Antibody Fv variants against a helix-turn-helix domain-containing protein

Target sequence: MEIISISVKVFDTLAKRVEDIEEKAERLYRRQEDLGLKKWLDNQDVCEILDITKRTLQSYREKGLLPYSRIEHKIRYKQEDVQKLLQSSAHQSKKM

Starting Fv: VH: EVQLVQSGAEVKKPGASVKVSCKASGYTLQSRAIHWVRQAPGQGLEWIGGIHSGYGFRVYRRKFQGRVTMTADTSTSTVYMELSSLRSEDTAVYYCARQSRHKVLDVWGQGTLVTVSS VL: DVQVTQSPSSLSASVGDRVTITCRSSQSLLELFESYDFSWYLHKPGKAPQLLIYETSKRASGVPDRFSGSGSGTDFTLTISSLQPEDFATYYCMQSFLQYSQFGQGTKVEIK

Predicted complex (target, then binder):
């Protein structure tokens, strides 16, 4: 009868690496949930984020300051477009 | 009672990074933005940027864009500000502050002295 | 970046004096974003800044009525009607819009 000899050190090393990967994966997943990111926002969400009225938000749409999508009479905004507006609002010179 | 408690003073060399923490209590961290403001010796207050952990938005003053990163850990109700490539002019007291519904900074941390010296 | 100018940079005054500090903003910012706010802060060495005035003229909780704010358009004013010993500090206006904030350079109020 032949005994398969696997080094205890090799097995322990592999097990530890699997545990490290699992811990890293769990941390990344929880960090994503902790940020609470929304991909699509409605008018109320954007008014709260920008701290503006719905009338002002409509003016931003008409001026082209904030892109939007219209689906069956509902207005939606991409989170990334709202983020771009926030970051660029005071830093960019408007080009003519 | 709403409180912001910051990490302790730091001494750093030029080129290093510093990460300052700001722990919120007495409210839900995700419900308000946290802003960072600094004051260098003999200088006025300087706004650095802000983070809203509920909506996941970050805004940085242009001067700091590329060197500053703001993050949040909602499980510990803590916001972090990391400033990289430190220079001697980054020596300052760094404050975190909560944004109220009136676009103002109503609750402030105690400040964290960061000293950058060779 | 947003332009907010505050004057004077410093002043000397006695207890009981009336003090006026002004801030000015850019007209183009108001026209572009249609919404921004002014607030005023007090800052003493070794302490965190303290909110005094929000929404141009509203006193924060616990702020004495000798502090008043006013303004419209691009010009804003903080007035202390009768200085008290505890009022010797540095004062900052702050303009905010769309989660972005900008402080004035500050006004140091010193004892004469």
């Amino acid at each position: 009868m032949e005994i398969i000899s696997i080094s205890v050190k090799v097995f322990d090393t592999l097990a530890k690496r699997v545990e490290d990967i699992e811990e890293k994966a769990e941390r990344l997943y929880r960090r994503q949930e902790d940020l609470g990111l929304k991909k699509w926002l409605d008018n109320q969400d954007v008014c709260e984020i920008l701290d503006i009225t719905k009338r002002t938000l409509q003016s931003y749409r008409e001026k082209g300051l904030l892109p939007y999508s219209r689906i069956e009479h509902k207005i939606r905004y991409k989170q990334e477009d709202v983020q771009k507006l926030l970051q660029s609002s005071a830093h960019q010179s408007k080009k003519m | 009672e709403v409180q912001l408690v910051q990490s302790g003073a730091e001494v750093k060399k030029p080129g290093a990074s510093v990460k300052v923490s700001c722990k919120a209590s007495g409210y839900t961290l995700q419900s308000r933005a946290i802003h960072w403001v600094r004051q260098a010796p003999g200088q006025g207050l300087e706004w650095i940027g802000g983070i809203h952990s509920g909506y996941g938005f970050r805004v940085y003053r242009r001067k700091f864009q590329g060197r500053v990163t703001m993050t949040a850990d909602t499980s510990t109700s803590t916001v972090y500000m990391e400033l990289s490539s430190l220079r001697s002019e980054d020596t300052a007291v760094y404050y975190c502050a909560r944004q109220s519904r009136h676009k103002v900074l109503d609750v402030w941390g105690q400040g964290t002295l960061v000293t950058v010296s060779s | 970046d947003v332009q907010v100018t505050q004057s004077p940079s410093s002043l000397s005054a006695s207890v009981g004096d009336r003090v006026t500090i002004t801030c000015r903003s850019s007209q183009s910012l108001l026209e572009l974003f249609e919404s921004y706010d002014f607030s005023w802060y007090l800052h003493k060495p070794g302490k965190a800044p303290q909110l005094l005035i929000y929404e141009t003229s509203k006193r924060a909780s616990g702020v004495p009525d000798r502090f008043s704010g006013s303004g419209s358009g691009t010009d804003f004013t903080l007035t202390i009607s009768s200085l008290q010993p505890e009022d010797f500090a540095t004062y900052y206006c702050m303009q905010s819009f769309l989660q972005y904030s900008q402080f004035g350079q500050g006004t140091k109020v010193e004892i004469k």

The site on this helix-turn-helix domain-containing protein was mostly helical. Hydrophobic residues such as I49, L50, V82, L85 and L86 lay among polar ones, including D45, D51, K63, Q79, Q83 and Q87. The starting Fv met it mainly through CDR-H2, CDR-L1 and CDR-L3, with further contacts from CDR-H3 and the heavy framework.

Binder residues carry H: for the heavy chain or L: for the light chain, and target residues have no prefix. Numbering is sequential along each chain rather than by an antibody scheme. All structures and binding effects here were predicted by computer, and none was measured at the bench. Each trial was built on and compared with the reference, meaning the best design up to that point.

Trial 1 was L:Q99->V in CDR-L3. The glutamine had hydrogen-bonded to the backbone of I49 and rested against L86. Per the prediction, the mutation appeared to boost binding, and the variant became the reference. Valine gave up the hydrogen bond but kept L86, while H:V59 reached Q87 and the backbone of H:K103 bonded to D51. A small nonpolar side chain probably suited the surroundings of L86 better than an amide, which is costly to strip of water.

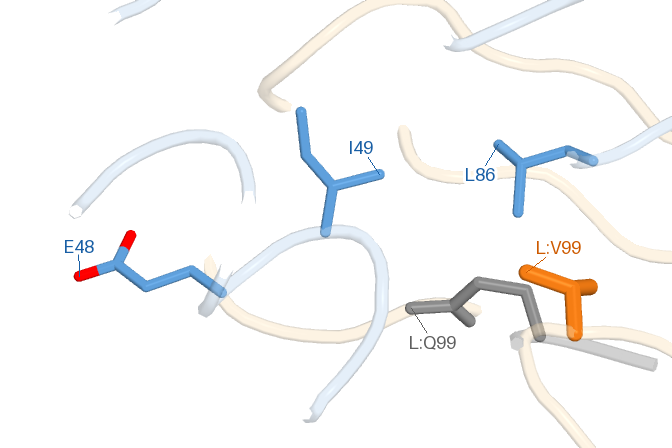
L:Q99->V near E48, I49 and L86, with the old side chain in gray, the new one in orange and target residues in blue. In every panel, a dashed line is a polar contact in that particular model; the text follows the consensus of the predictions, so the two can differ.

Trial 2 paired H:F57->S with H:R58->T in CDR-H2. The phenylalanine had lain across I49, Q79, V82, Q83 and L86, and the arginine's backbone had bonded to Q83. The variant's predicted grip on the target was far looser than before, and it was dropped. No reliable pose emerged from which to read new contacts. Serine would leave a largely hydrophobic patch uncovered, a plausible cause, though the trial did not separate the two mutations.

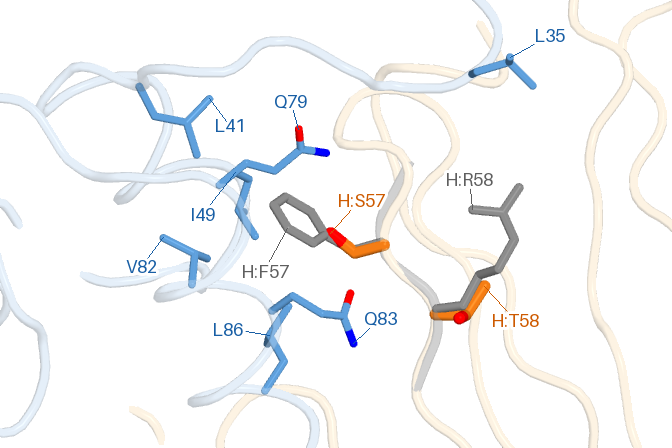
H:F57->S and H:R58->T overlaid on the reference pose, near I49, Q79, V82, Q83 and L86.

Trial 3 combined L:L98->K and L:Y100->S in CDR-L3. The leucine had touched L50 and L85, and the tyrosine S89 and A90. When evaluated, the pair hurt predicted binding and was not kept. The complex could not be modelled with confidence. Placing a charge against two leucines may have been costly, as may removing the aromatic ring, but their shares were unknown.

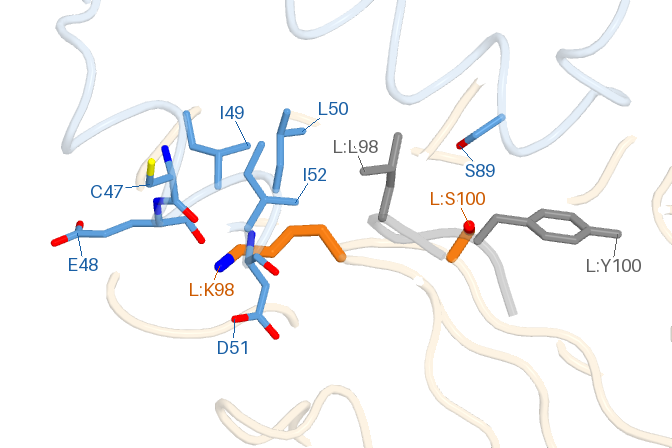
L:L98->K and L:Y100->S overlaid on the reference pose, near I49, L50, D51 and S89.

Trial 4 made H:F57->L and, in CDR-L1, L:F33->Y. H:F57 had covered I49, Q79, V82, Q83 and L86, while L:F33 had touched S89 and bonded to Y60 through its backbone. With both included, the binder was expected to outbind the reference, and it took that role. Leucine kept all of its patch except V82. Tyrosine retained the old contacts and added L65 and Q92. Backbone hydrogen bonds appeared from H:G56 to Q79 and from L:L32 to K63, while L:F97 left S89. The gain could have come from leucine's fit, tyrosine's longer reach or both.

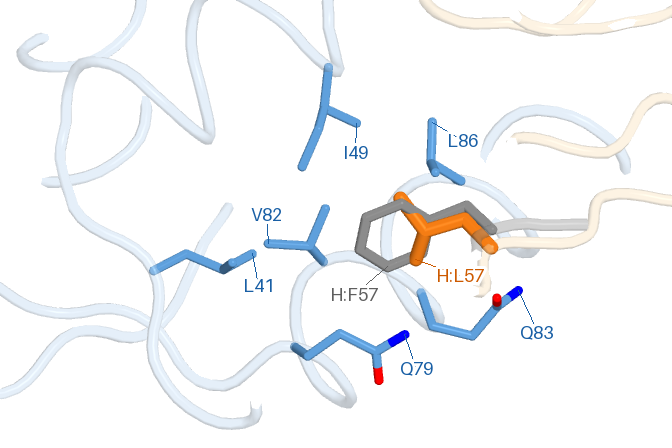
H:F57->L with I49, Q79, V82, Q83 and L86.

Trial 5 tried H:L57->I with H:K103->R in CDR-H3. The leucine had contacted I49, Q79, Q83 and L86. The lysine had lain against D51, forming a salt bridge and a hydrogen bond to its backbone. The computed consequence was preserved binding, so the reference stood. Both replacements reproduced those contacts, as conservative swaps often do. Elsewhere, L:L98 traded Y60 and L85 for L86, and L:L32 lost its bond to K63.

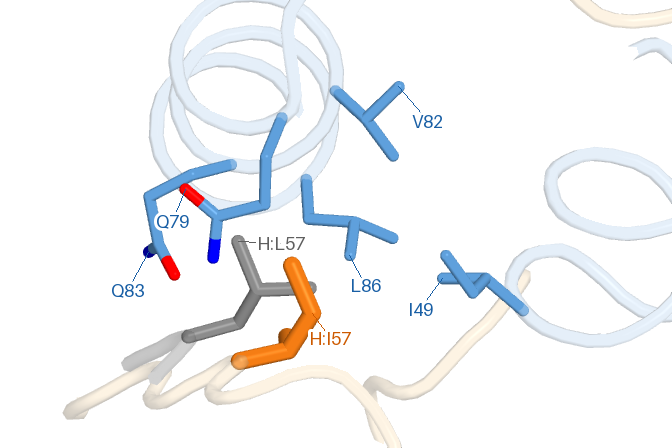
H:L57->I among I49, Q79, V82, Q83 and L86.

Trial 6 was H:V59->T, at a CDR-H2 valine that had sat against L86 and Q87. In the model, the mutation appeared to be neutral, and it was left out. Threonine touched the same residues. It has nearly valine's shape, and its hydroxyl apparently brought neither a useful bond nor much of a penalty.

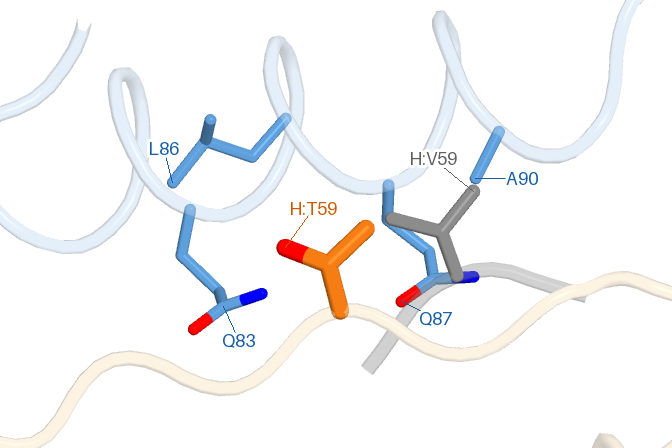
H:V59->T beside Q83, L86, Q87 and A90.

Trial 7 was H:A33->W in CDR-H1, where alanine had made no lasting contact with the target. The variant's modelled grip was tighter than before, and it became the reference. Tryptophan lay against L86 and hydrogen-bonded to the backbone of I49. Its indole likely filled space that alanine could not reach, supplying nonpolar surface and an NH donor together. That seemed to outweigh losing the H:G56 bond to Q79 and the H:K103 salt bridge with D51.

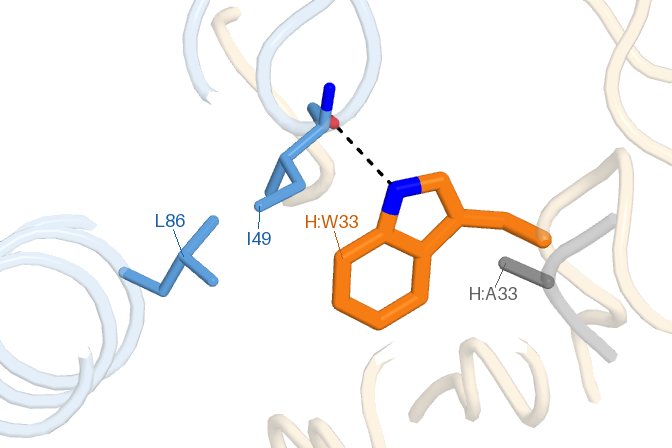
H:A33->W with I49 and L86.

Trial 8 tested H:K103->R alone. The lysine had leaned on D51, with hydrogen bonds involving each residue's backbone. On evaluation, the mutation neither helped nor hurt predicted binding, and lysine stayed. Arginine made the same contacts, suggesting that either long, basic side chain could serve. In the framework, H:R62 left K94 and bonded to the backbone of H91.

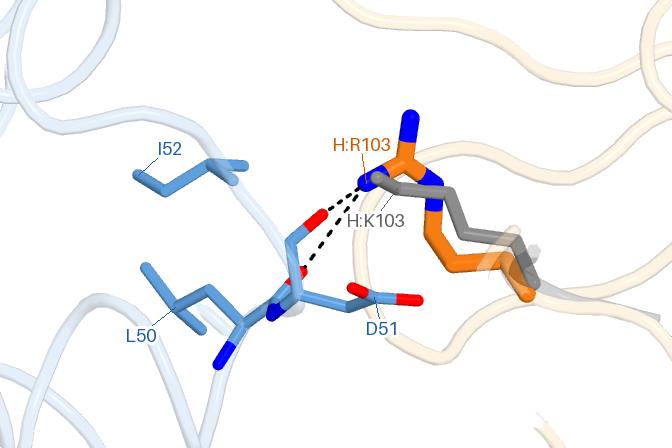
H:K103->R next to L50, D51 and I52.

Trial 9 joined H:Y55->F in CDR-H2 with L:Y33->D. H:Y55 had touched L41, D45 and I49, bonding to D45 by its side chain and Q79 by its backbone. L:Y33 had touched L65 and S89, with a backbone bond to Y60. With both in place, the binder was predicted to track the reference closely, and neither was adopted. Phenylalanine lost the D45 bond, kept the rest and added E48, whereas aspartate only grazed T56. L:L32 lost its K63 bond, but H:K103 regained its salt bridge and L:E34 reached I52 and T53, which may have offset the losses.

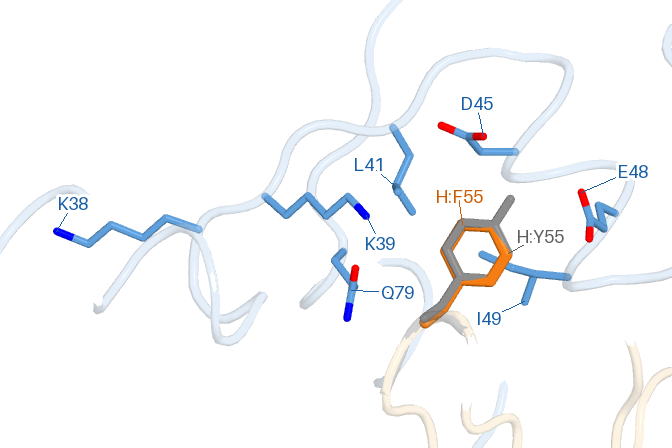
H:Y55->F with L41, D45, E48, I49 and Q79.

Trial 10 made L:L32->Y and L:S35->F in CDR-L1. The leucine's backbone had bonded to K63, and the serine had only brushed D51, I52 and T56. The predicted consequence was unchanged binding, and the reference was retained. Tyrosine skimmed L65 and Q92, phenylalanine found no stable partner, and L:Y33 lost L65. The added rings probably buried too little surface to matter.

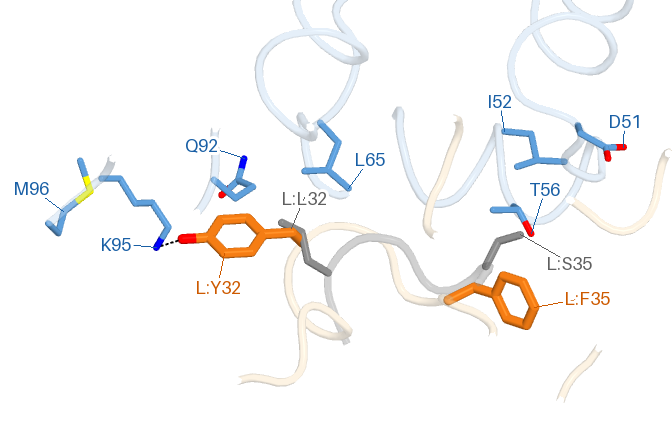
L:L32->Y and L:S35->F with D51, I52, T56, L65 and Q92.

Trial 11 was H:R58->Q, where arginine had bonded to Q83 through its backbone. Per the calculation, the mutation appeared neutral and was not carried forward. Glutamine kept that bond, which needs no particular side chain, and H:R62 moved away from K94.

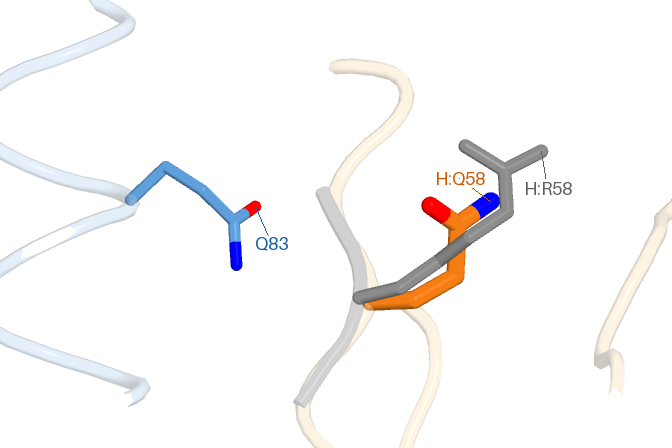
H:R58->Q beside Q83.

Trial 12 was H:R58->K, replacing the same arginine with its backbone bond to Q83. The variant's computed grip was no tighter or looser than before, so arginine remained. The bond persisted, and H:R62 again left K94. Together with glutamine, this suggested that charge mattered little here.

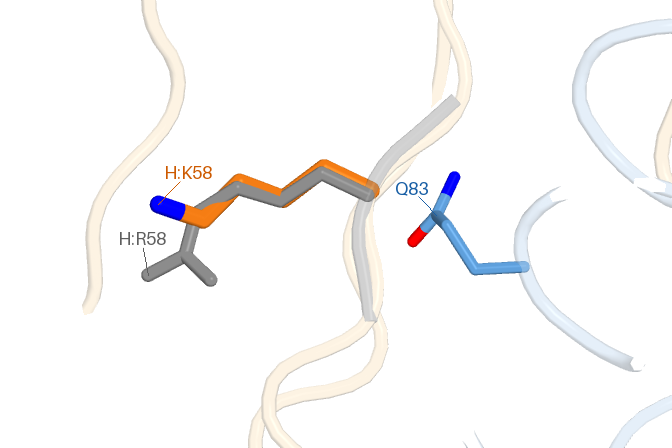
H:R58->K beside Q83.

Trial 13 was H:R101->Y in CDR-H3, where arginine had made only glancing contact with D51. Evaluated in the model, it neither helped nor hurt binding and was set aside. Tyrosine touched D51 just as lightly, so the position seemed too peripheral for its chemistry to count for much.

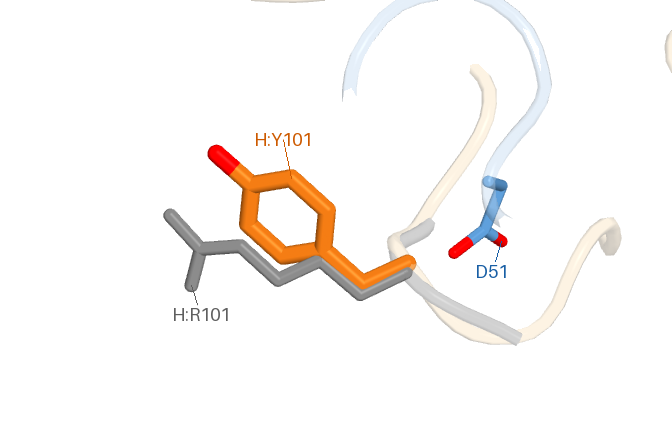
H:R101->Y near D51.

Trial 14 was L:E34->T in CDR-L1. The glutamate had formed a hydrogen bond with S59 and a salt bridge with K63. With threonine included, the binder was expected to stay level with the reference, which was kept. Threonine merely brushed T56, S59, Y60 and K63, while L:L32 exchanged its K63 bond for contact with L65. The glutamate's interactions may have been worth little, as is common when water competes for the same groups.

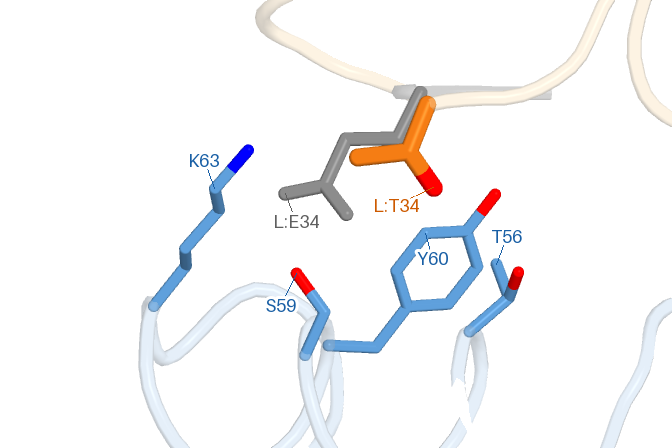
L:E34->T with T56, S59, Y60 and K63.

Trial 15 was L:E34->R, reversing the charge of that partner of S59 and K63. The modelled consequence was preserved binding, and the reference did not change. Arginine rested on S59 with its positive charge near K63, and H:R62 gained a bond to the backbone of H91. Tolerance of both removal and reversal of the charge argued that the salt bridge contributed little.

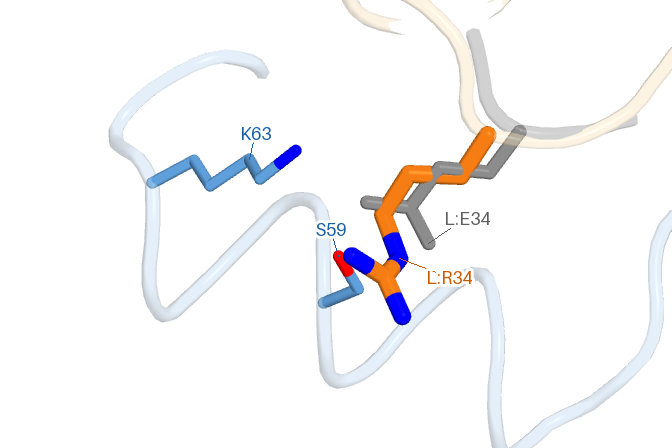
L:E34->R with S59 and K63.

Trial 16 combined L:S28->Q and L:Y33->H in CDR-L1. The serine had scarcely reached M96, while the tyrosine had contacted L65 and S89 and bonded to Y60 by its backbone. Per the prediction, the pair appeared neutral and was not retained. Neither new residue held a consistent contact, and L:L32 shifted from K63 to Y60. The contacts did not clearly explain why losing the tyrosine cost so little, though the loop may have adjusted.

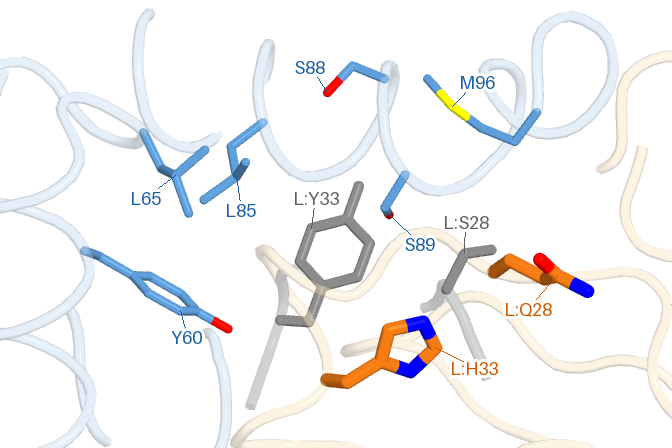
L:S28->Q and L:Y33->H with Y60, L65, S89 and M96.

Trial 17 paired H:R101->K with L:Y100->W. The arginine had grazed D51, and the tyrosine had lain on S89 and A90. The variant's predicted grip was about the same as before, and the reference stayed. Lysine also grazed D51, while tryptophan left S89, kept A90 and bonded to its backbone. H:K103 regained its salt bridge and L:Y33 lost L65, so small gains and losses plausibly cancelled.

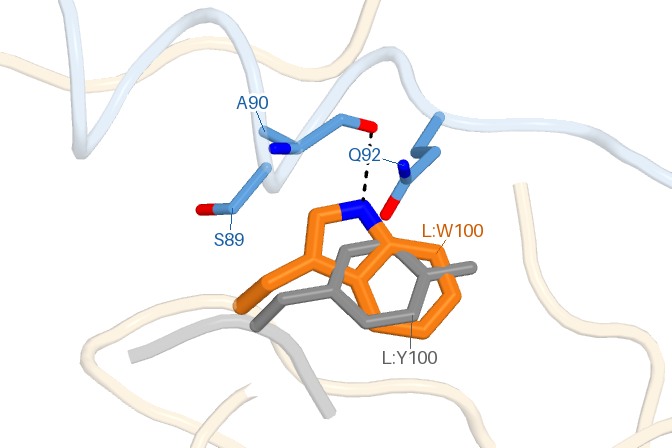
L:Y100->W with S89, A90 and Q92.

The best design overall was the one from trial 7, carrying H:A33->W, H:F57->L, L:F33->Y and L:Q99->V. Its predicted binding was far better than the start's, with moderate confidence in the modelled interface.

Final Fv: VH: EVQLVQSGAEVKKPGASVKVSCKASGYTLQSRWIHWVRQAPGQGLEWIGGIHSGYGLRVYRRKFQGRVTMTADTSTSTVYMELSSLRSEDTAVYYCARQSRHKVLDVWGQGTLVTVSS VL: DVQVTQSPSSLSASVGDRVTITCRSSQSLLELYESYDFSWYLHKPGKAPQLLIYETSKRASGVPDRFSGSGSGTDFTLTISSLQPEDFATYYCMQSFLVYSQFGQGTKVEIK

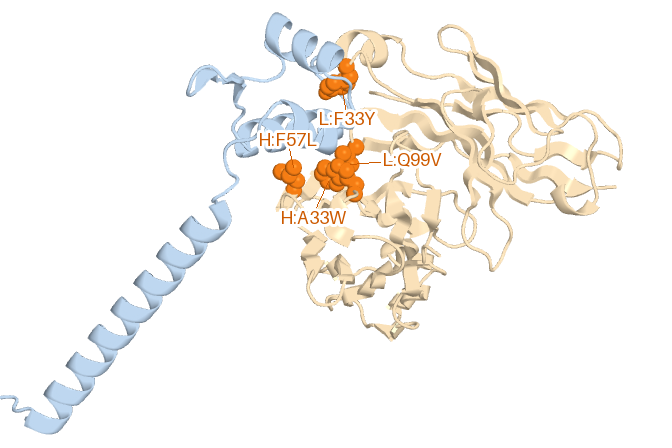
The whole final complex, with the target in pale blue, the binder in pale orange and side chains that differ from the start as orange spheres.

Above all, the predictions favored covering the hydrophobic surface around I49 and L86. That meant tryptophan at H:33, which both packed and donated a hydrogen bond, a small nonpolar residue at L:99, and a sizeable hydrophobe such as leucine or isoleucine at H:57. Only the first two were shown to improve predicted binding on their own. Around them, the favored designs had an aromatic ring at H:55, valine or threonine at H:59, leucine at L:98, tyrosine or tryptophan at L:100, and lysine or arginine at H:103 facing D51.

The models were largely indifferent to the conservative or polar swaps tried singly at H:58, to those at H:101, and to most changes in CDR-L1, including the charge opposite K63. What they argued against was replacing large packing side chains with small polar or charged ones, as in the pairs H:F57->S with H:R58->T and L:L98->K with L:Y100->S.